Antibody variants against Gp45

The target is Gp45, with this sequence: MSLIKDAVTEAGGATVVATAFGISRISIYEWIDKGRVPEKRVLPLARLTNWKFTPHQLAPALYPNPRDGLPA

The starting antibody Fv, numbered sequentially along each chain, is: VH: QVQLVQSGAEVKKPGASVKVSCKAFGYTFTKSIIHWVRQAPGQGLEWVGYIIIDDGRTNYAQKFQGRVTMTRDTSISTAYMELSRLRSDDTAVYYCARDEGGVPGFDIWGQGTMVTVSS VL: DIQMTQSPSSVSASVGDRVTIACRASESSGISVNWYQQRPGKAPQLLIYANNFLQSGVPSRFSGSGSGTDFTLTINSLQPEDFATYYCQQDFYKSYTFGGGTKLEIK

Folding the sequences together gives this model.
Amino acid sequence: MSLIKDAVTEAGGATVVATAFGISRISIYEWIDKGRVPEKRVLPLARLTNWKFTPHQLAPALYPNPRDGLPA
Amino acid sequence: QVQLVQSGAEVKKPGASVKVSCKAFGYTFTKSIIHWVRQAPGQGLEWVGYIIIDDGRTNYAQKFQGRVTMTRDTSISTAYMELSRLRSDDTAVYYCARDEGGVPGFDIWGQGTMVTVSS
Amino acid sequence: DIQMTQSPSSVSASVGDRVTIACRASESSGISVNWYQQRPGKAPQLLIYANNFLQSGVPSRFSGSGSGTDFTLTINSLQPEDFATYYCQQDFYKSYTFGGGTKLEIK
């Protein structure tokens, strides 16, 4: 079980995330399998989880500080 | 017109293999996922697995791991399912079905292929 | 894999009746459910996708609802052509599991 799978589940599942982003469910499966989210999708995914999963948690290399990318 | 057309009925003995084909018409085959679903006589639907047509990646239900292989030939818009080491309880109608990946659900189904396994 | 328990396994009803078919998932959160109709001797046909969206060409007397682990298909004012078997199907991470089916018969 990856952190990405937990974040996708929190956001409403692969179908909901794929629909929200206008992409195939297969792309979401790839994120989970590879354990990484494309750079441009990190913030939107965190937002879909109502920030229960932060950009730092999802992509620590891109958001190295725990509060990076969070709303004010 | 969008449709999936499957190969004809097969009769096999236990221990043999069967390969069922599913030819796509009327849509961009490579932009889809093909699922295989079987139905034993008088029984419900059972998902076997899928193949992502673009790159050939597959995922199989745990029950069929090691006995099923799904492939495709994009030059003829055809998906295949091969089931090996057949036993009598593999007797079923095997359907292929299209999943567009973005919109959920299997929206186009083949006519089904009866596979009978008997000694 | 998520297991889908569908009930009832069969139901007898008359034309004009309202029928509700239930489907329960073994695990909650993040699943969506699709519903299929299968007439005898025919391939299944998609009715409802993503819990409550009607497939193109499906009459408005069909509706879907539910969330979490509990999902339903409702048919208002049954018509003769609605006597068939209905299946739910979960759509979660790489897994596509069907319920056991509900046979809807004429009373």

All structures and binding effects described here are computer predictions, not measurements.

With the starting design as the template, what do heavy-chain p.Ile52Ser and p.Gly101Lys do together?

Result: The variant is a poorer predicted binder. In the template, heavy-chain Ile52 in CDR-H2 grazes target Ile26, and the backbone of heavy-chain Gly101 in CDR-H3 hydrogen-bonds to target Arg25. The variant cannot be placed reliably on the target, so its contacts are unknown.

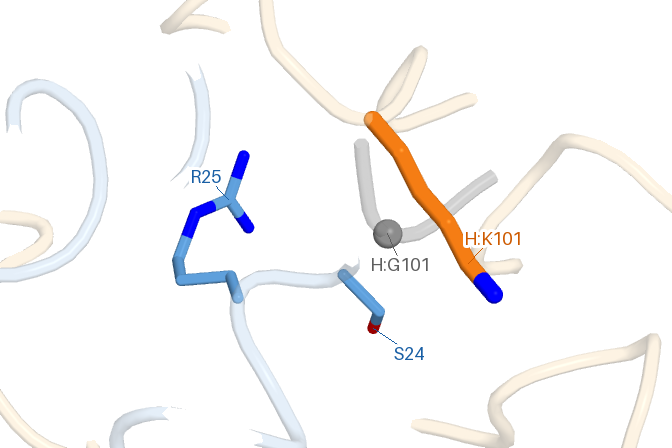
Heavy-chain p.Gly101Lys, with the old residue gray, the new one orange, and target Ser24 and Arg25 blue. In every panel, a dashed line is a polar contact in that particular model; the text counts only contacts that most of the models share.

How does light-chain p.Asp91Thr fare on its own?

Result: It gives a poorer predicted binder. This CDR-L3 aspartate forms a salt bridge with target Arg25. No dependable pose emerges for the variant, but neutral threonine cannot pair charges with arginine, which probably explains the decline.

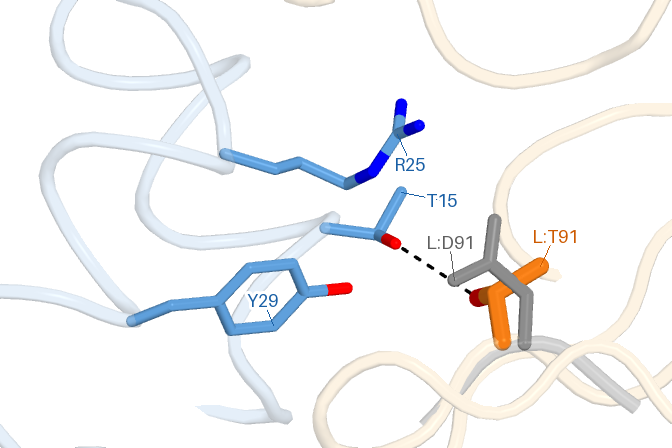
Light-chain p.Asp91Thr beside target Thr15, Arg25 and Tyr29.

What follows from heavy-chain p.Arg57Phe with p.Asp99Ala?

Result: A much poorer predicted binder emerges. The template has salt bridges from heavy-chain Arg57 in CDR-H2 to target Glu30, and from heavy-chain Asp99 in CDR-H3 to target Arg25. The new pose is uncertain, but neither nonpolar replacement can form such a bridge.

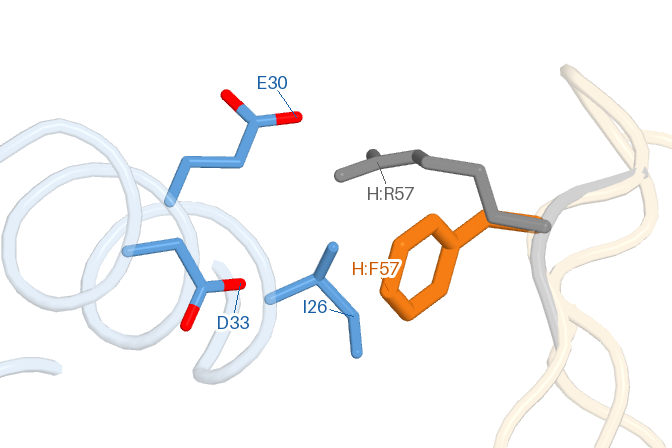
Heavy-chain p.Arg57Phe, overlaid on the template's pose, with target Ile26, Glu30 and Asp33.

What if heavy-chain p.Tyr50Asn and p.Arg57Asn accompany light-chain p.Asp91Met?

Result: This is a poorer predicted binder. Heavy-chain Tyr50 has no consistent target contact here, while the other replacements remove charges that pair with target Glu30 and Arg25. Those losses are plausible causes, although the variant's placement is unresolved.

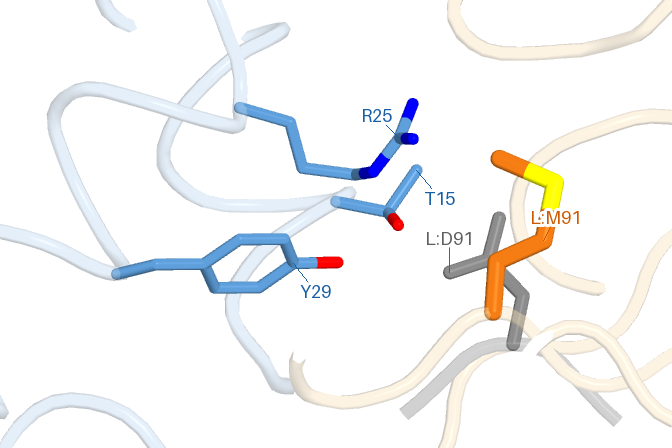
Light-chain p.Asp91Met near target Thr15, Arg25 and Tyr29.

How do heavy-chain p.Gly102Ser and light-chain p.Tyr93Met perform as a pair?

Result: They make a better predicted binder, which becomes the template. Heavy-chain Gly102 only brushes target Thr19, Ile23 and Ser24, whereas serine's hydroxyl hydrogen-bonds to the backbone of target Ile23. Light-chain Tyr93 rests against target Tyr29 and hydrogen-bonds to target Asp33; flexible methionine gives up that bond and lies along target Tyr29, Ile32 and Asp33. The added bond, the broader packing or both may help.

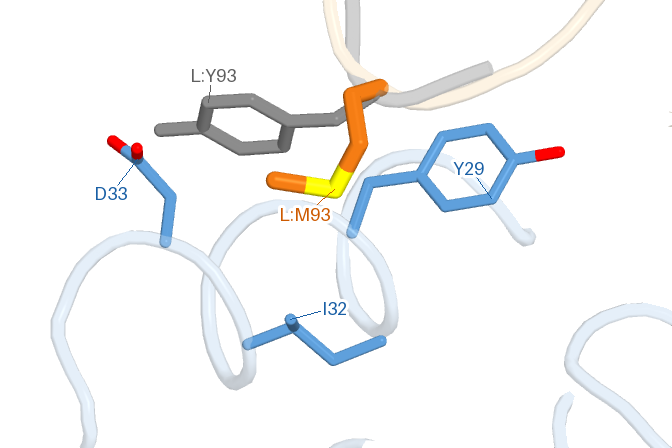
Light-chain p.Tyr93Met, with the earlier binder overlaid on the new pose, by target Tyr29, Ile32 and Asp33.

What is the effect of heavy-chain p.Arg57Gly plus p.Gly101Arg?

Result: The pair yields a poorer predicted binder. Glycine at heavy-chain position 57 forfeits the salt bridge to target Glu30. Heavy-chain Arg101 keeps the backbone bonds to target Arg25 and leans on target Ser24, but heavy-chain Val103 loses its backbone hydrogen bond to target Arg25. The extra packing apparently fails to cover the losses.

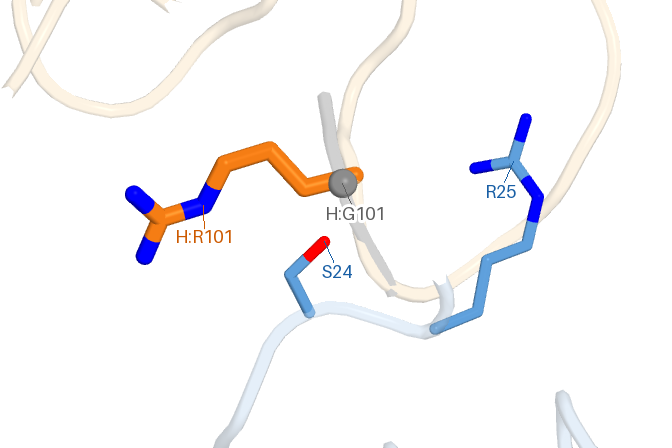
Heavy-chain p.Gly101Arg next to target Ser24 and Arg25.

What comes of heavy-chain p.Tyr50Phe and p.Asp99Ser with light-chain p.Gly30Tyr?

Result: The variant is a far poorer predicted binder. In the template, heavy-chain Tyr50 skims target Ile26, and light-chain Gly30 in CDR-L1 just reaches target Lys5. Losing the bridge from heavy-chain Asp99 to target Arg25 seems the likeliest cause, though the replacements are not separated and the new pose is unreliable.

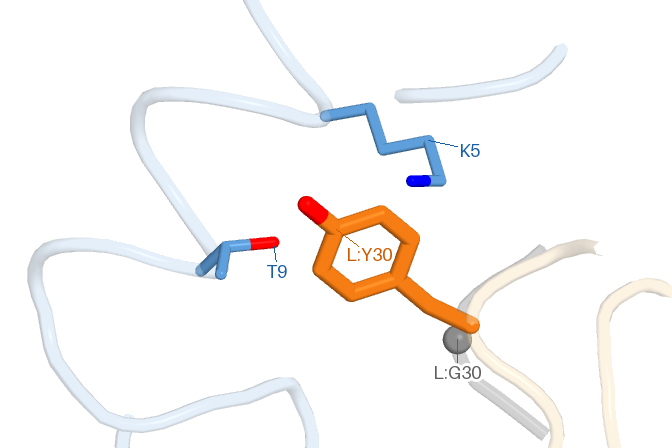
Light-chain p.Gly30Tyr with target Lys5 and Thr9.

How does a variant with heavy-chain p.Ile33Leu, p.Val103Arg and p.Phe106Tyr compare?

Result: It is a better predicted binder, and all three replacements enter the template. Heavy-chain Leu33 in CDR-H1 makes hydrophobic contact with target Ile26, as isoleucine does. Heavy-chain position 103 keeps its backbone bond to target Arg25, and position 106 has no lasting target contact with either ring. Elsewhere, heavy-chain Gly101 gains a backbone hydrogen bond to target Ser24, while light-chain Lys94 loses a salt bridge with target Asp33. These contacts do not clearly explain the improvement.

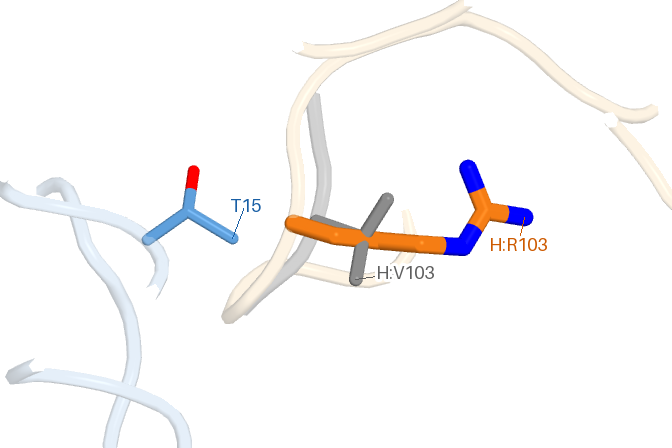
Heavy-chain p.Val103Arg beside target Thr15.

What happens when heavy-chain p.Gly101Lys is paired with light-chain p.Phe92Leu?

Result: Together they give a much poorer predicted binder. The lysine keeps the backbone bonds to target Arg25 but rests against target Ser24 without glycine's hydrogen bond to it. Light-chain Phe92 in CDR-L3 spans target Lys5 and Tyr29, while the smaller leucine reaches only the tyrosine. Either loss could matter.

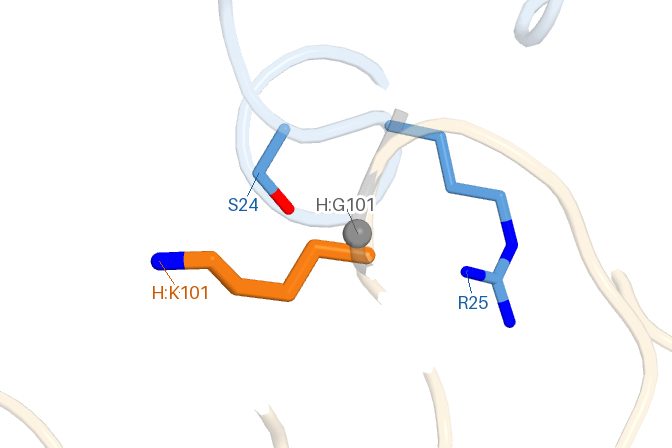
Heavy-chain p.Gly101Lys near target Ser24 and Arg25.

What does heavy-chain p.Asp99Arg do alone?

Result: It makes a far poorer predicted binder. The aspartate's salt bridge with target Arg25 depends on opposite charges, and the replacement makes both partners positive. Repulsion and added bulk are reasonable explanations, though there is no trustworthy pose to confirm them.

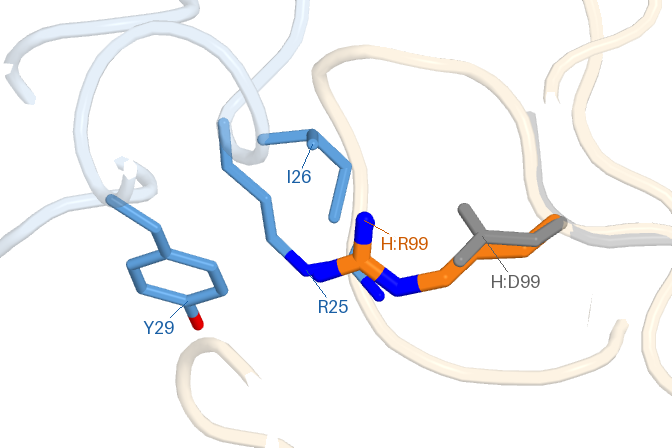
Heavy-chain p.Asp99Arg, overlaid on the template's pose, with target Arg25, Ile26 and Tyr29.

How does the template respond to heavy-chain p.Pro104Gly?

Result: The variant is a better predicted binder and takes over as the template. Proline in CDR-H3 sits against target Thr15 and Arg25, which glycine hardly reaches. However, heavy-chain Ser102 regains its hydrogen bond to the backbone of target Ile23, heavy-chain Arg103 switches its backbone bond from target Arg25 to Thr15, and light-chain Tyr49 settles against that threonine. Exchanging rigid proline for flexible glycine may let the surrounding residues fit more closely.

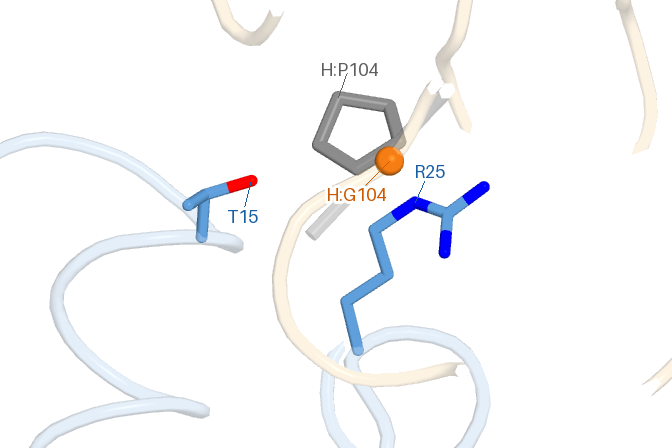
Heavy-chain p.Pro104Gly with target Thr15 and Arg25.

What about heavy-chain p.Ser102Arg and p.Arg103Leu with light-chain p.Met93Tyr?

Result: This combination is a much poorer predicted binder. Heavy-chain positions 102 and 103 lose their hydrogen bonds to target Ile23 and Thr15, keeping only glancing contacts, and light-chain Tyr49 stops packing against target Thr15. Light-chain Tyr93 retains methionine's packing partners and hydrogen-bonds to target Asp33, which also bridges to light-chain Lys94; light-chain Asp91 adds packing against target Arg25. The losses around CDR-H3 appear to outweigh these gains.

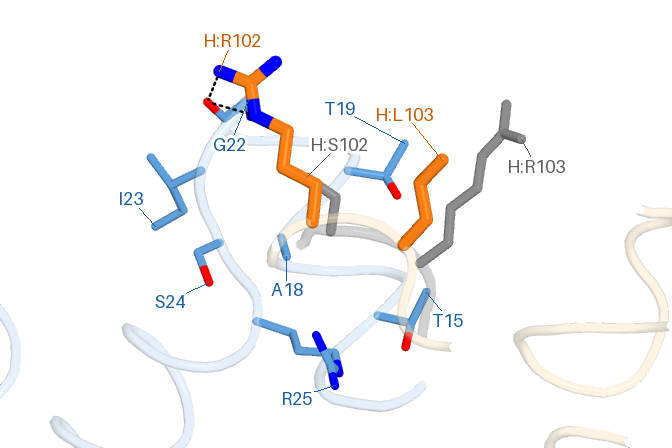
Heavy-chain p.Ser102Arg and p.Arg103Leu among target residues including Thr15, Ala18, Ile23, Ser24 and Arg25.

Where do heavy-chain p.Asp99Ala and p.Gly104Pro lead?

Result: They produce a far poorer predicted binder. Alanine loses the salt bridge to target Arg25, and proline again presses on target Thr15 and Arg25. Heavy-chain Gly101, Ser102 and Arg103 lose hydrogen bonds to target Arg25, Ile23 and Thr15, respectively. New bonds from heavy-chain Arg103 to target Arg25 and from light-chain Ser29 to target Lys5 seem too little to compensate.

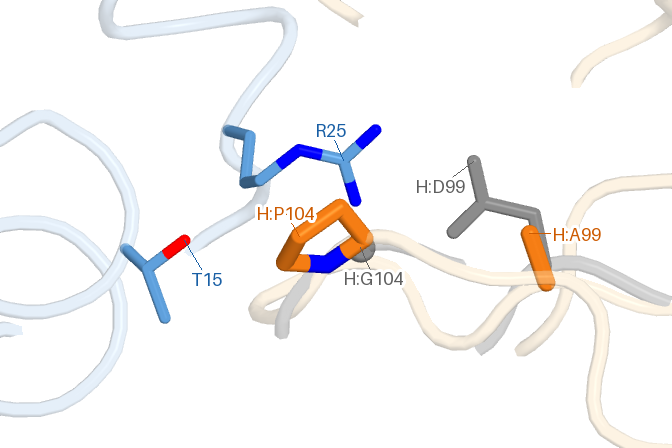
Heavy-chain p.Asp99Ala and p.Gly104Pro beside target Thr15 and Arg25.

How does heavy-chain p.Gly101Asn fare alongside light-chain p.Ser29Ala?

Result: The outcome is a much poorer predicted binder. Asparagine hydrogen-bonds to target Ser24 and contacts target Ile26, but of glycine's backbone bonds it keeps only the one to the backbone of target Arg25. Alanine loses serine's faint touch on target Lys5. The pose shifts, bringing new contacts such as a salt bridge from heavy-chain Arg57 to target Asp33, while heavy-chain Ser102 and Arg103 lose their bonds to target Ile23 and Thr15. The added side chain may unseat the loop.

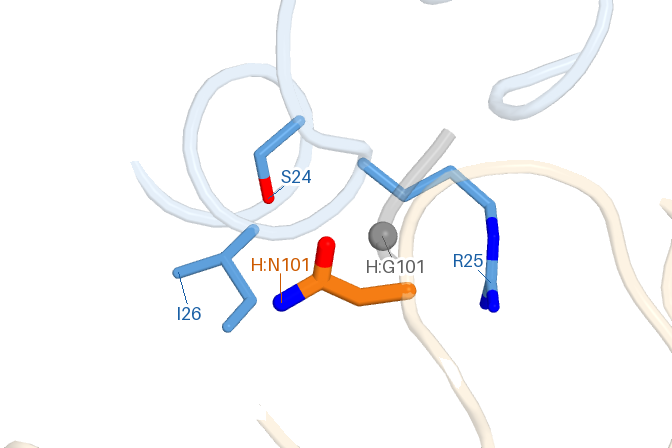
Heavy-chain p.Gly101Asn with target Ser24, Arg25 and Ile26.

What do light-chain p.Phe92Leu, p.Met93Tyr and p.Tyr96Gln do in CDR-L3?

Result: A far poorer predicted binder results. Leucine loses phenylalanine's contact with target Lys5 and only grazes target Tyr29. Light-chain Tyr93 meets target Ile26, Tyr29, Glu30 and Asp33 but misses Ile32, and glutamine drops faint contacts with target Ile26 and Tyr29. Heavy-chain hydrogen bonds to target Ile23 and Ser24 also disappear, as does light-chain Tyr49's packing, suggesting that the disturbance spreads beyond this loop.

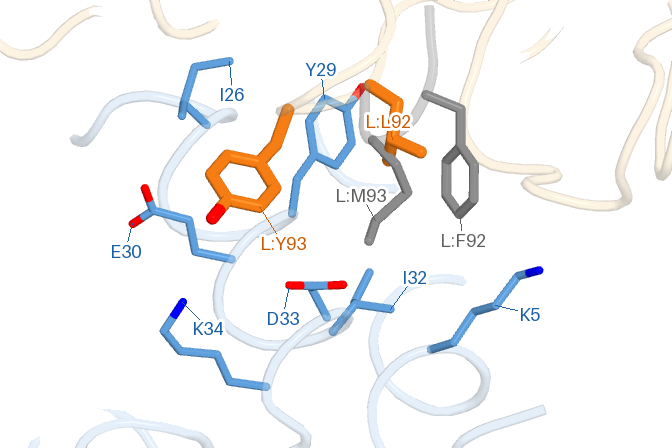
Light-chain p.Phe92Leu and p.Met93Tyr among target residues including Lys5, Tyr29, Ile32 and Asp33.

What is the effect of light-chain p.Ser29Thr by itself?

Result: It gives a poorer predicted binder. This CDR-L1 serine just reaches target Lys5, and threonine makes no persistent target contact. So small a difference does not readily explain the outcome.

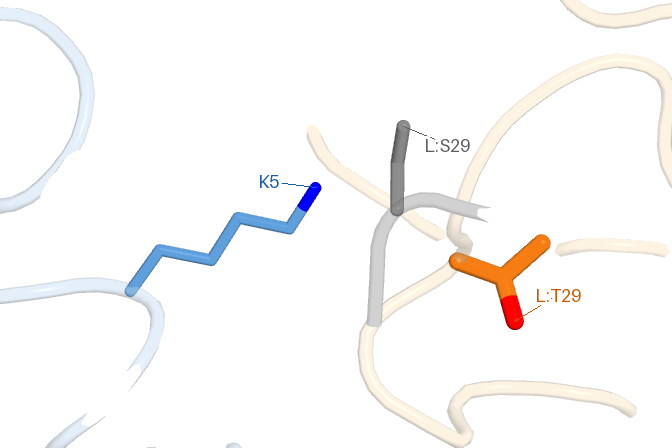
Light-chain p.Ser29Thr near target Lys5.

The best design overall, a far better predicted binder than the start and one with a confidently modelled interface, carries heavy-chain p.Ile33Leu, p.Gly102Ser, p.Val103Arg, p.Pro104Gly and p.Phe106Tyr, plus light-chain p.Tyr93Met. Its sequence is: VH: QVQLVQSGAEVKKPGASVKVSCKAFGYTFTKSLIHWVRQAPGQGLEWVGYIIIDDGRTNYAQKFQGRVTMTRDTSISTAYMELSRLRSDDTAVYYCARDEGSRGGYDIWGQGTMVTVSS VL: DIQMTQSPSSVSASVGDRVTIACRASESSGISVNWYQQRPGKAPQLLIYANNFLQSGVPSRFSGSGSGTDFTLTINSLQPEDFATYYCQQDFMKSYTFGGGTKLEIK

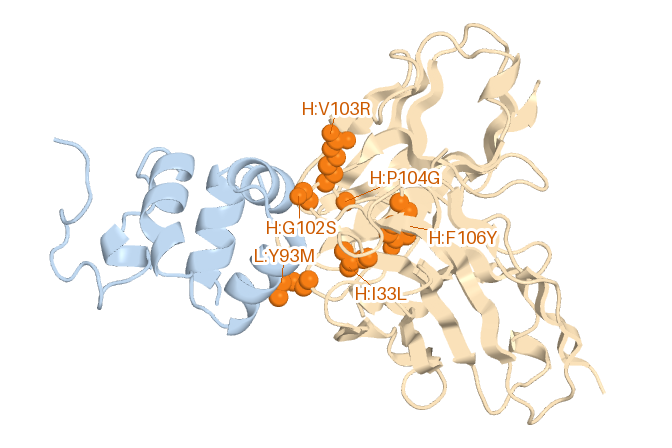
The whole final complex, with the target pale blue, the binder pale orange, and side chains that differ from the start as orange spheres.

What, then, does Gp45 want from a binder? The predictions favor complementary charges: aspartates at heavy-chain 99 and light-chain 91 for target Arg25, and arginine at heavy-chain 57 for target Glu30. In the heavy-chain CDR-H3, they favor Gly101 for backbone bonds to target Ser24 and Arg25, a small hydroxyl-bearing Ser102 for target Ile23, a backbone bond from position 103 to target Thr15, and glycine over proline at 104, the only improvement traced to a single replacement.

Nonpolar and aromatic side chains supply the modelled packing. Heavy-chain Leu33 and Tyr50 cover target Ile26, light-chain Tyr49 and Ala50 meet target Thr15, and light-chain Phe92 and Met93 lie against target Tyr29 and its neighbors.

The predictions argue against removing or reversing the charges facing target Arg25, and against threonine at light-chain 29. They also disfavor variants that replace heavy-chain Arg57, add a side chain at heavy-chain 101 or shrink light-chain Phe92, although each of those changes appears only together with other replacements.